# Designing a minibinder against PilT

The target was the PilT protein from Thermoplasmatales.

Target sequence: MTEKVVYLDSSAIIKRYVYENGSEIIRAQYHEAYMGNVLLSFNIWNIGEVIGIFDKAHRQKRITKEQLNAVMSRFSDETRRLRKIGMVRIIPLSERIIEDSWDFVIKYHIYAADALQITSALEVRCNEFYTGDERLHTVTLSSGLKSVYLG

Starting binder: MTLKELFKKLEKIPDEDLQKVIEELKNPRSKSPFELKRLLYAFLYFAEEEGLIDDDETKKIFKEAWKKFKKNRGKNKTDQKKELIKLIEKFF

Backbone model:
Amino acid sequence: MTEKVVYLDSSAIIKRYVYENGSEIIRAQYHEAYMGNVLLSFNIWNIGEVIGIFDKAHRQKRITKEQLNAVMSRFSDETRRLRKIGMVRIIPLSERIIEDSWDFVIKYHIYAADALQITSALEVRCNEFYTGDERLHTVTLSSGLKSVYLG
Amino acid sequence: MTLKELFKKLEKIPDEDLQKVIEELKNPRSKSPFELKRLLYAFLYFAEEEGLIDDDETKKIFKEAWKKFKKNRGKNKTDQKKELIKLIEKFF
């Protein structure tokens, strides 16, 4: 059987922990990771972005402090569990990944963090790239990766 | 909720993947410690998705199971696997 490698951008990771459009698709990928059929991946910068999204929701009063703490714990605990069993890969930002991303910034006129996601996904040779960002979805397709738009 | 109670409740759920995880846990001798860890986390994932436990309970249940193996520090890895197998078999 062929192991499937998927890359999750920050908007995709959020859908695991906050129910919204595309959450069923992301839940299915986490399910397959626990079953040993999928290797989930994201870079170390994605972790900071996810934390920032949860913090913003609290600052905007969309969630309470208690809800923020709970979702932060769930995110960190689940990522740690999946990493311990080899079903999540947190991609370090090597000099090569960073330098390669500069060409994507210039060519596609995207934020540096989005370019880092693309070069990280290329480094692990992901089978599918998951994003809720339509622009990133388009750029990822143009980069030769299979991208799934979560809507 | 105890691990034994979770097994009894989850065995009744008609989810093919869940029942596969449960069946694999019934045959722990054929599994490496790494595979048993994944299977136990998968089992607890299903318990959480069914609303039977939350994330804190998942962490506590796993830690309690793993804590018993750490008490046997000084034993070789074959002995540690036997203790994990005994723990899993206790629930079937």
């Amino acid at each position: 059987m062929t192991e499937k490698v998927v890359y999750l951008d920050s908007s995709a990771i959020i859908k695991r922990y906050v129910y919204e459009n595309g959450s069923e698709i992301i839940r299915a990928q986490y399910h397959e990771a626990y079953m040993g059929n999928v290797l989930l991946s994201f870079n170390i910068w994605n972790i900071g972005e996810v934390i920032g999204i949860f913090d913003k929701a609290h600052r905007q009063k969309r969630i309470t402090k208690e809800q923020l703490n709970a979702v932060m714990s769930r995110f960190s605990d689940e990522t740690r569990r999946l990493r311990k069993i080899g079903m999540v890969r947190i991609i370090p930002l090597s000099e090569r990944i960073i330098e390669d991303s500069w060409d994507f910034v210039i060519k596609y006129h995207i934020y540096a963090a989005d370019a880092l996601q693309i070069t990280s996904a290329l480094e692990v040779r992901c089978n599918e790239f998951y994003t809720g960002d339509e622009r990133l979805h388009t750029v990822t397709l143009s980069s030769g990766l299979k991208s799934v738009y979560l809507g | 909720m105890t691990l034994k109670e979770l097994f009894k409740k989850l065995e009744k759920i008609p989810d093919e993947d869940l029942q596969k995880v449960i069946e694999e846990l019934k045959n722990p001798r054929s599994k490496s410690p790494f595979e048993l860890k994944r299977l136990l986390y998968a089992f607890l994932y299903f318990a959480e998705e069914e609303g039977l436990i939350d994330d804190d309970e998942t962490k506590k249940i796993f830690k309690e199971a793993w804590k018993k193996f750490k008490k046997n520090r000084g034993k070789n890895k074959t002995d540690q696997k036997k203790e994990l197998i005994k723990l899993i078999e206790k629930f079937f």

Nothing was measured at the bench: all structures and effects on binding were computed predictions.

Mutant 1. E50K+W66D replaced two binder residues that had no steady contact with the target. Scored against PilT, it showed a predicted gain in affinity and became the best design so far. D66, on helix 4, formed salt bridges with target R80 and K84, while K50 stayed uninvolved. Binder F62 settled against target R81 and binder K59 hydrogen-bonded to target S73, though binder E48 and D55 lost salt bridges. The new charge pairing plausibly helped, but neither replacement was tried alone.

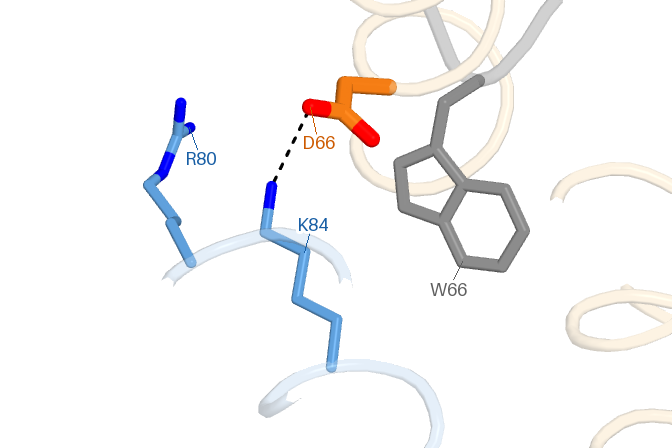
W66D with target R80 and K84, showing the old side chain in gray, the new in orange and target residues in blue. These views use one predicted model apiece and draw its polar contacts as dashes; the text goes by what most predictions agree on, which may be fewer bonds.

Mutant 2. F34W+R38F changed helix 3, where both old residues touched target I85 and R38 hydrogen-bonded to the backbone of target Y34 and M35. The model expected binding to fall sharply. It found no reliable placement for the binder, perhaps because phenylalanine cannot supply arginine's hydrogen bonds, or because tryptophan was too bulky.

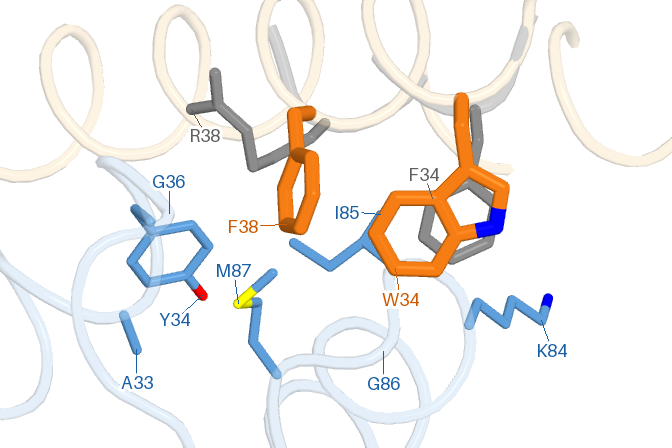
F34W+R38F laid onto the earlier pose, near target Y34, G36 and I85.

Mutant 3. D17L+D55Q replaced helix 2's D17, which hydrogen-bonded to target H31 and touched M35, and helix 4's D55, which rested against target R74. It was predicted to be a far worse binder than the best design so far. L17 kept only the M35 contact, while Q55 added a hydrogen bond to the backbone of target A70. Losing the bond to H31 may have outweighed that addition.

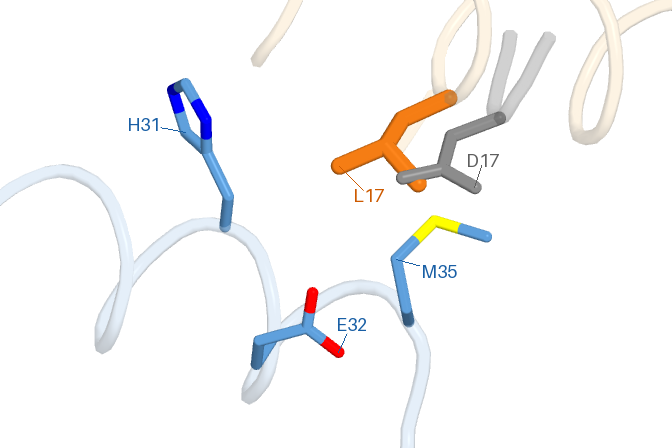
D17L with target H31, E32 and M35.

Mutant 4. Y45R+E49Y altered helix 3, where Y45 hydrogen-bonded to target H31 and leaned on Y34, and E49 made salt bridges with target R16 and R27. It was worth a look because it severely impaired predicted binding. The complex could not be modelled with confidence, possibly reflecting the loss of both a well-seated ring and a complementary charge.

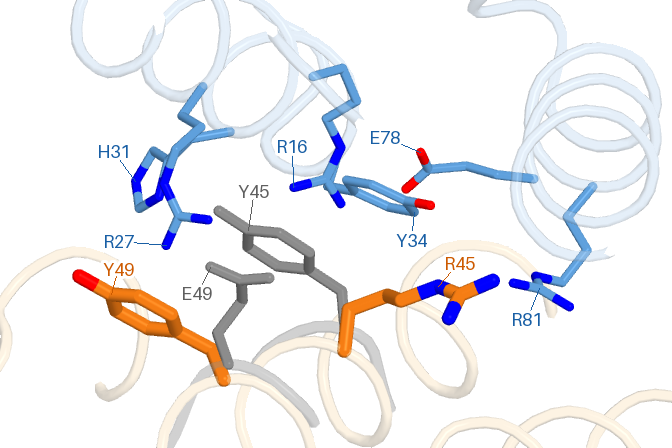
Y45R+E49Y laid onto the earlier pose, near target R16, R27, H31 and Y34.

Mutant 5. D17N+K59R changed the aspartate beside target H31 and the lysine that bonded to target S73 and D77. Against PilT, it showed a large computed loss in affinity. N17 kept the H31 hydrogen bond but no longer nestled against that residue, and R59 kept the D77 salt bridge without the S73 bond. Both swaps were conservative, yet either may have disturbed the fit.

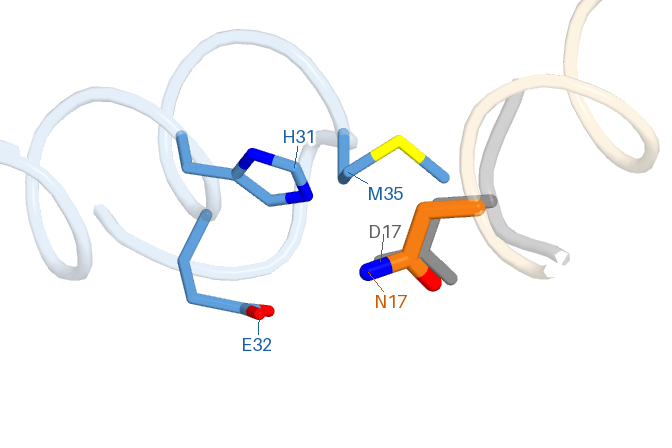
D17N with target H31, E32 and M35.

Mutant 6. D17E+Y45E replaced the binder residues that hydrogen-bonded to target H31. Binding was expected to drop steeply. No trustworthy pose emerged. Glutamate lacks tyrosine's broad ring and reaches farther than aspartate, so the arrangement around H31 may have come apart.

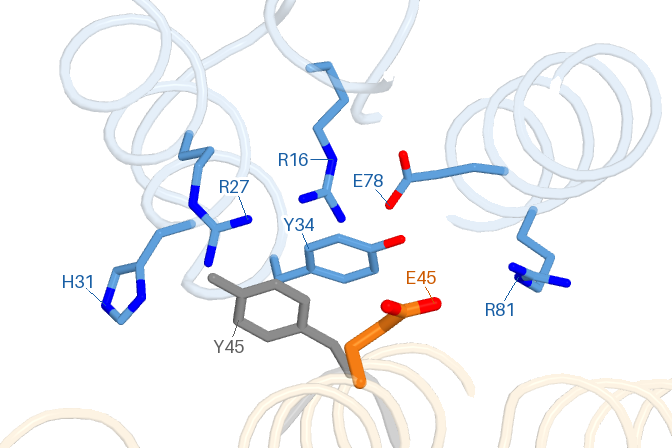
Y45E laid onto the earlier pose, with target residues including H31 and Y34.

Mutant 7. V21A+E49I changed a helix 2 valine touching target M35 and the glutamate paired with target R16 and R27. The model rated it a much weaker binder than the best design so far. Its position on the target was uncertain. Isoleucine cannot form salt bridges and alanine offers less hydrophobic surface, so either could have contributed.

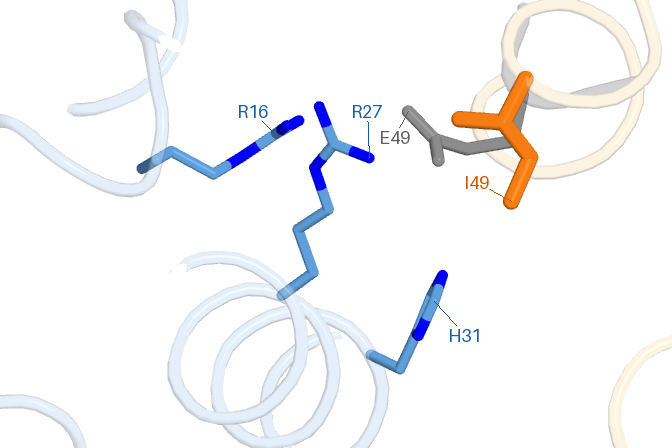
E49I with target R16, R27 and H31.

Mutant 8. D17G+K37V removed the side chain facing target H31 and shortened a helix 3 lysine lying against target I85. It was notable for impairing predicted binding. G17 only grazed target M35, V37 only grazed I85, and binder Y45 also lost its hydrogen bond to H31. The smaller residues probably left the interface looser.

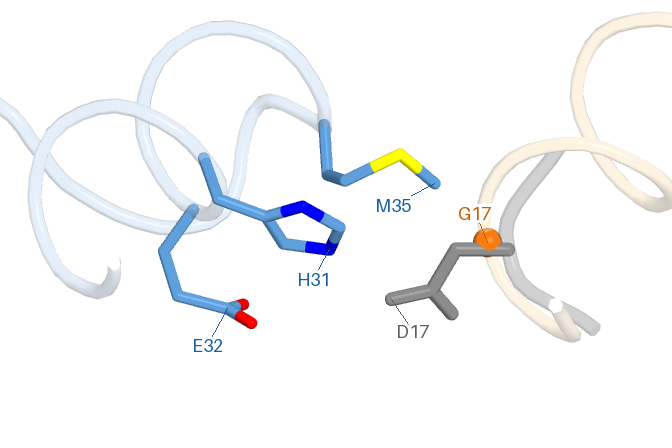
D17G with target H31, E32 and M35.

Mutant 9. D17N+F62Y altered the aspartate at target H31 and the helix 4 ring resting on target R81. Scored against PilT, it gave a predicted loss in affinity. Y62 still met R81, and N17 again kept its hydrogen bond but lost close packing with H31. This second setback involving D17N suggested that aspartate suited the site despite the like charge of nearby target E32, although D17N was never isolated.

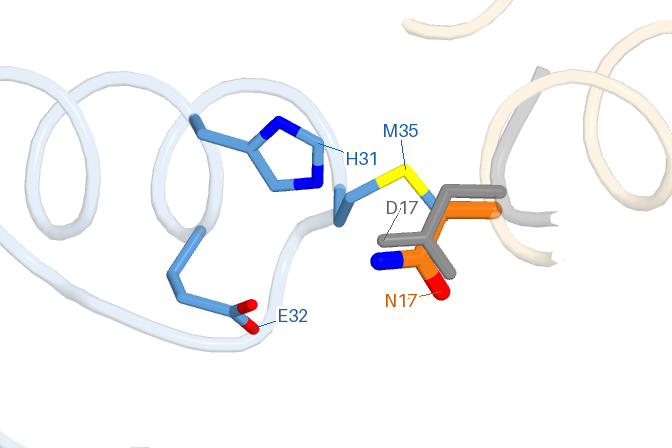
D17N beside target H31, E32 and M35.

Mutant 10. I61F+F69M exchanged two hydrophobic helix 4 residues, neither in lasting contact with the target. The model expected binding to rise, and both replacements were carried forward. The new residues stayed off the interface too, so contacts did not explain the gain. A change in the binder's internal packing was one possibility.

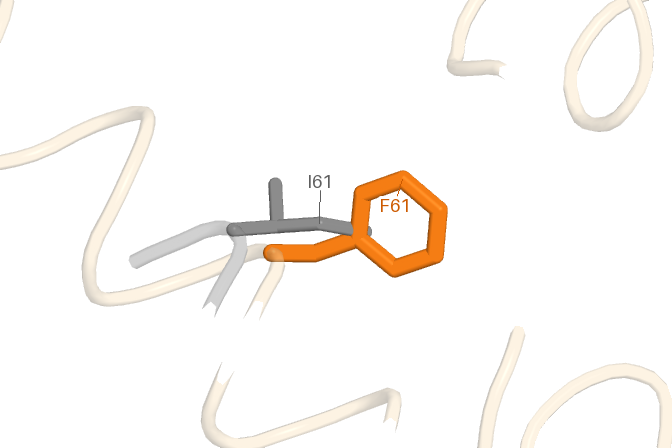
I61F, with no target residue close enough to draw.

Mutant 11. K12E+F62M changed a helix 1 lysine with no steady target partner and the phenylalanine against target R81. It was modelled as a worse binder than the best design so far. E12 found no partner either, and M62 still touched R81. Contacts left the loss unexplained, though a flat ring may support arginine better than a flexible chain does.

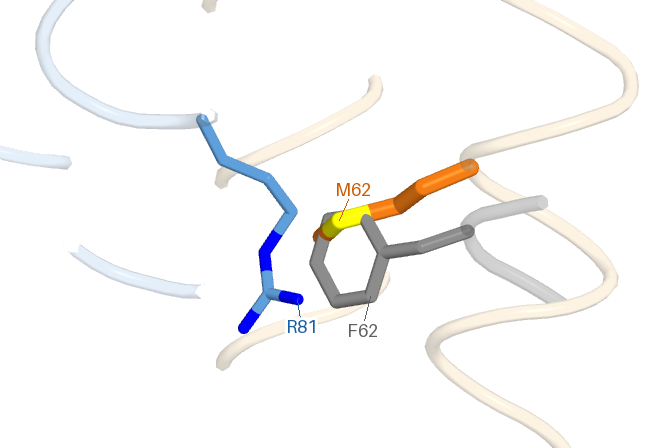
F62M with target R81.

Mutant 12. F62M+D79E replaced the same ring at target R81, along with a helix 5 aspartate outside the interface. It stood out for greatly weakening predicted binding. This time neither new residue held on to the target. Binder R38 also slipped off target I85, and binder Y45 and K59 lost hydrogen bonds, hinting at a wider shift in the interface.

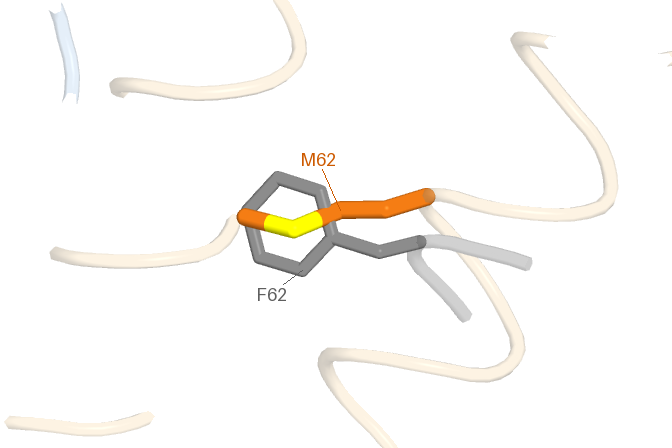
F62M, with the old binder laid onto the new pose and no target residue near enough to draw.

Mutant 13. I22L+K68Y changed residues on helices 2 and 4 that did not consistently touch PilT. It gave a computed gain in affinity and became the best design so far. Neither new side chain engaged the target, but binder R38 gained contact with target Y34 while binder K37 eased away from target I85. Any benefit was probably indirect.

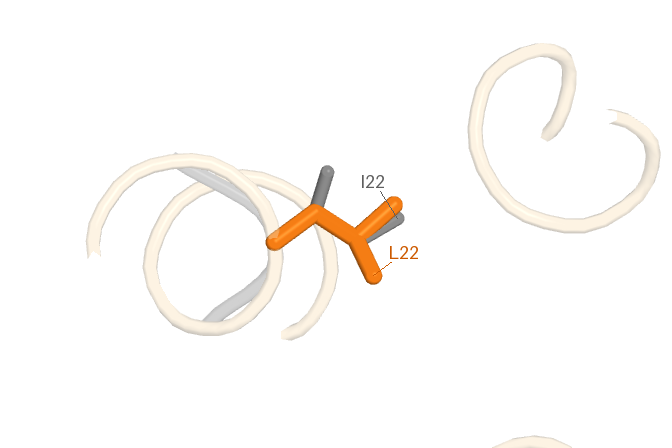
I22L, with no target residue close enough to draw.

Mutant 14. T58Y+R73K replaced a helix 4 threonine and a loop arginine, neither of which had a steady target contact at this stage. The model expected binding to fall. Y58 merely brushed target R74, and binder E48 regained a salt bridge with that arginine. These contacts offered no clear reason for the decline.

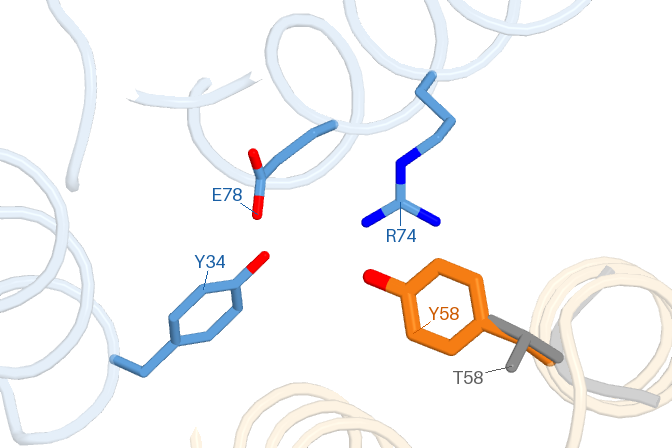
T58Y with target Y34, R74 and E78.

Mutant 15. K37E+T58Y changed that threonine again, plus the lysine that now only skimmed target I85. It was predicted to bind less well than the best design so far. E37 lay against target K84 and I85 and formed a salt bridge with K84, while Y58 made only glancing contacts. The tyrosine shared with mutant 14 may have been the liability, and added salt bridges were no guarantee of improvement.

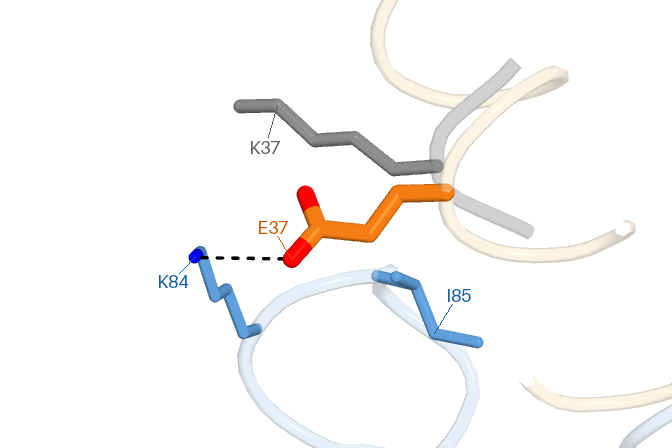
K37E with target K84 and I85.

Mutant 16. L3Y+L18A replaced leucines on helices 1 and 2 that lacked steady target contacts. It was of interest for leaving predicted binding about the same, and it was not kept. Both positions remained off the interface. Binder Y45 lost its hydrogen bond to target H31, suggesting that this bond was not essential by itself.

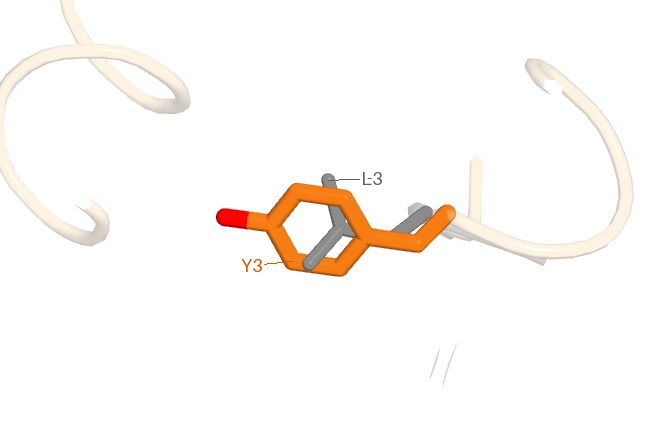
L3Y, with no target residue close enough to draw.

Mutant 17. F46L+F62W changed the helix 3 ring touching target H31 and M35 and the helix 4 ring on target R81. Scored against PilT, it showed a predicted loss in affinity. L46 reached only M35. W62 stayed on R81, while binder D66 switched its salt bridge from target K84 to R81. Reduced cover over H31 or the larger ring at position 62 could have been responsible.

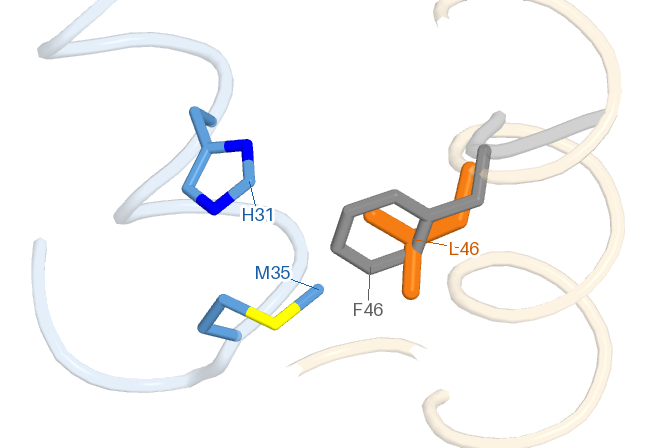
F46L with target H31 and M35.

The overall best was mutant 13, which carried E50K+W66D, I61F+F69M and I22L+K68Y. It had a confidently modelled interface and was predicted to bind far better than the start.

Final binder: MTLKELFKKLEKIPDEDLQKVLEELKNPRSKSPFELKRLLYAFLYFAEEKGLIDDDETKKFFKEADKYMKKNRGKNKTDQKKELIKLIEKFF

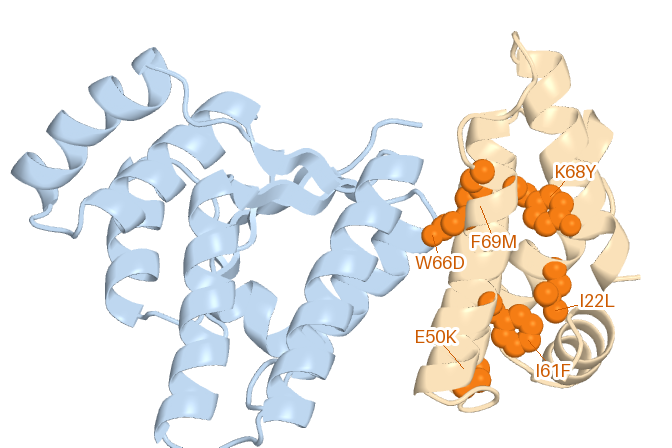
The final complex, with the target pale blue, the binder pale orange and side chains that differ from the start as orange spheres.

The predictions favored a binder that enclosed target H31, Y34 and M35 with aromatic Y41, Y45 and F46, small nonpolar V21 and A42, and a short, hydrogen-bonding D17. Binder R38 supplied hydrogen bonds to the target backbone, while binder F34 and F62 set rings against target I85 and R81, respectively. Acidic side chains suited the basic patches, with binder E49 meeting target R16 and R27, and binder D66 meeting target K84.

The predictions disfavored mutants that replaced binder D17 or F62, removed the rings at 45 or 46, stripped the charge from 38 or 49, or put tyrosine at 58. Because replacements came in pairs, these remain inferences about individual positions. The predicted gains came from keeping the central interface residues while changing the rim and positions outside the contact surface.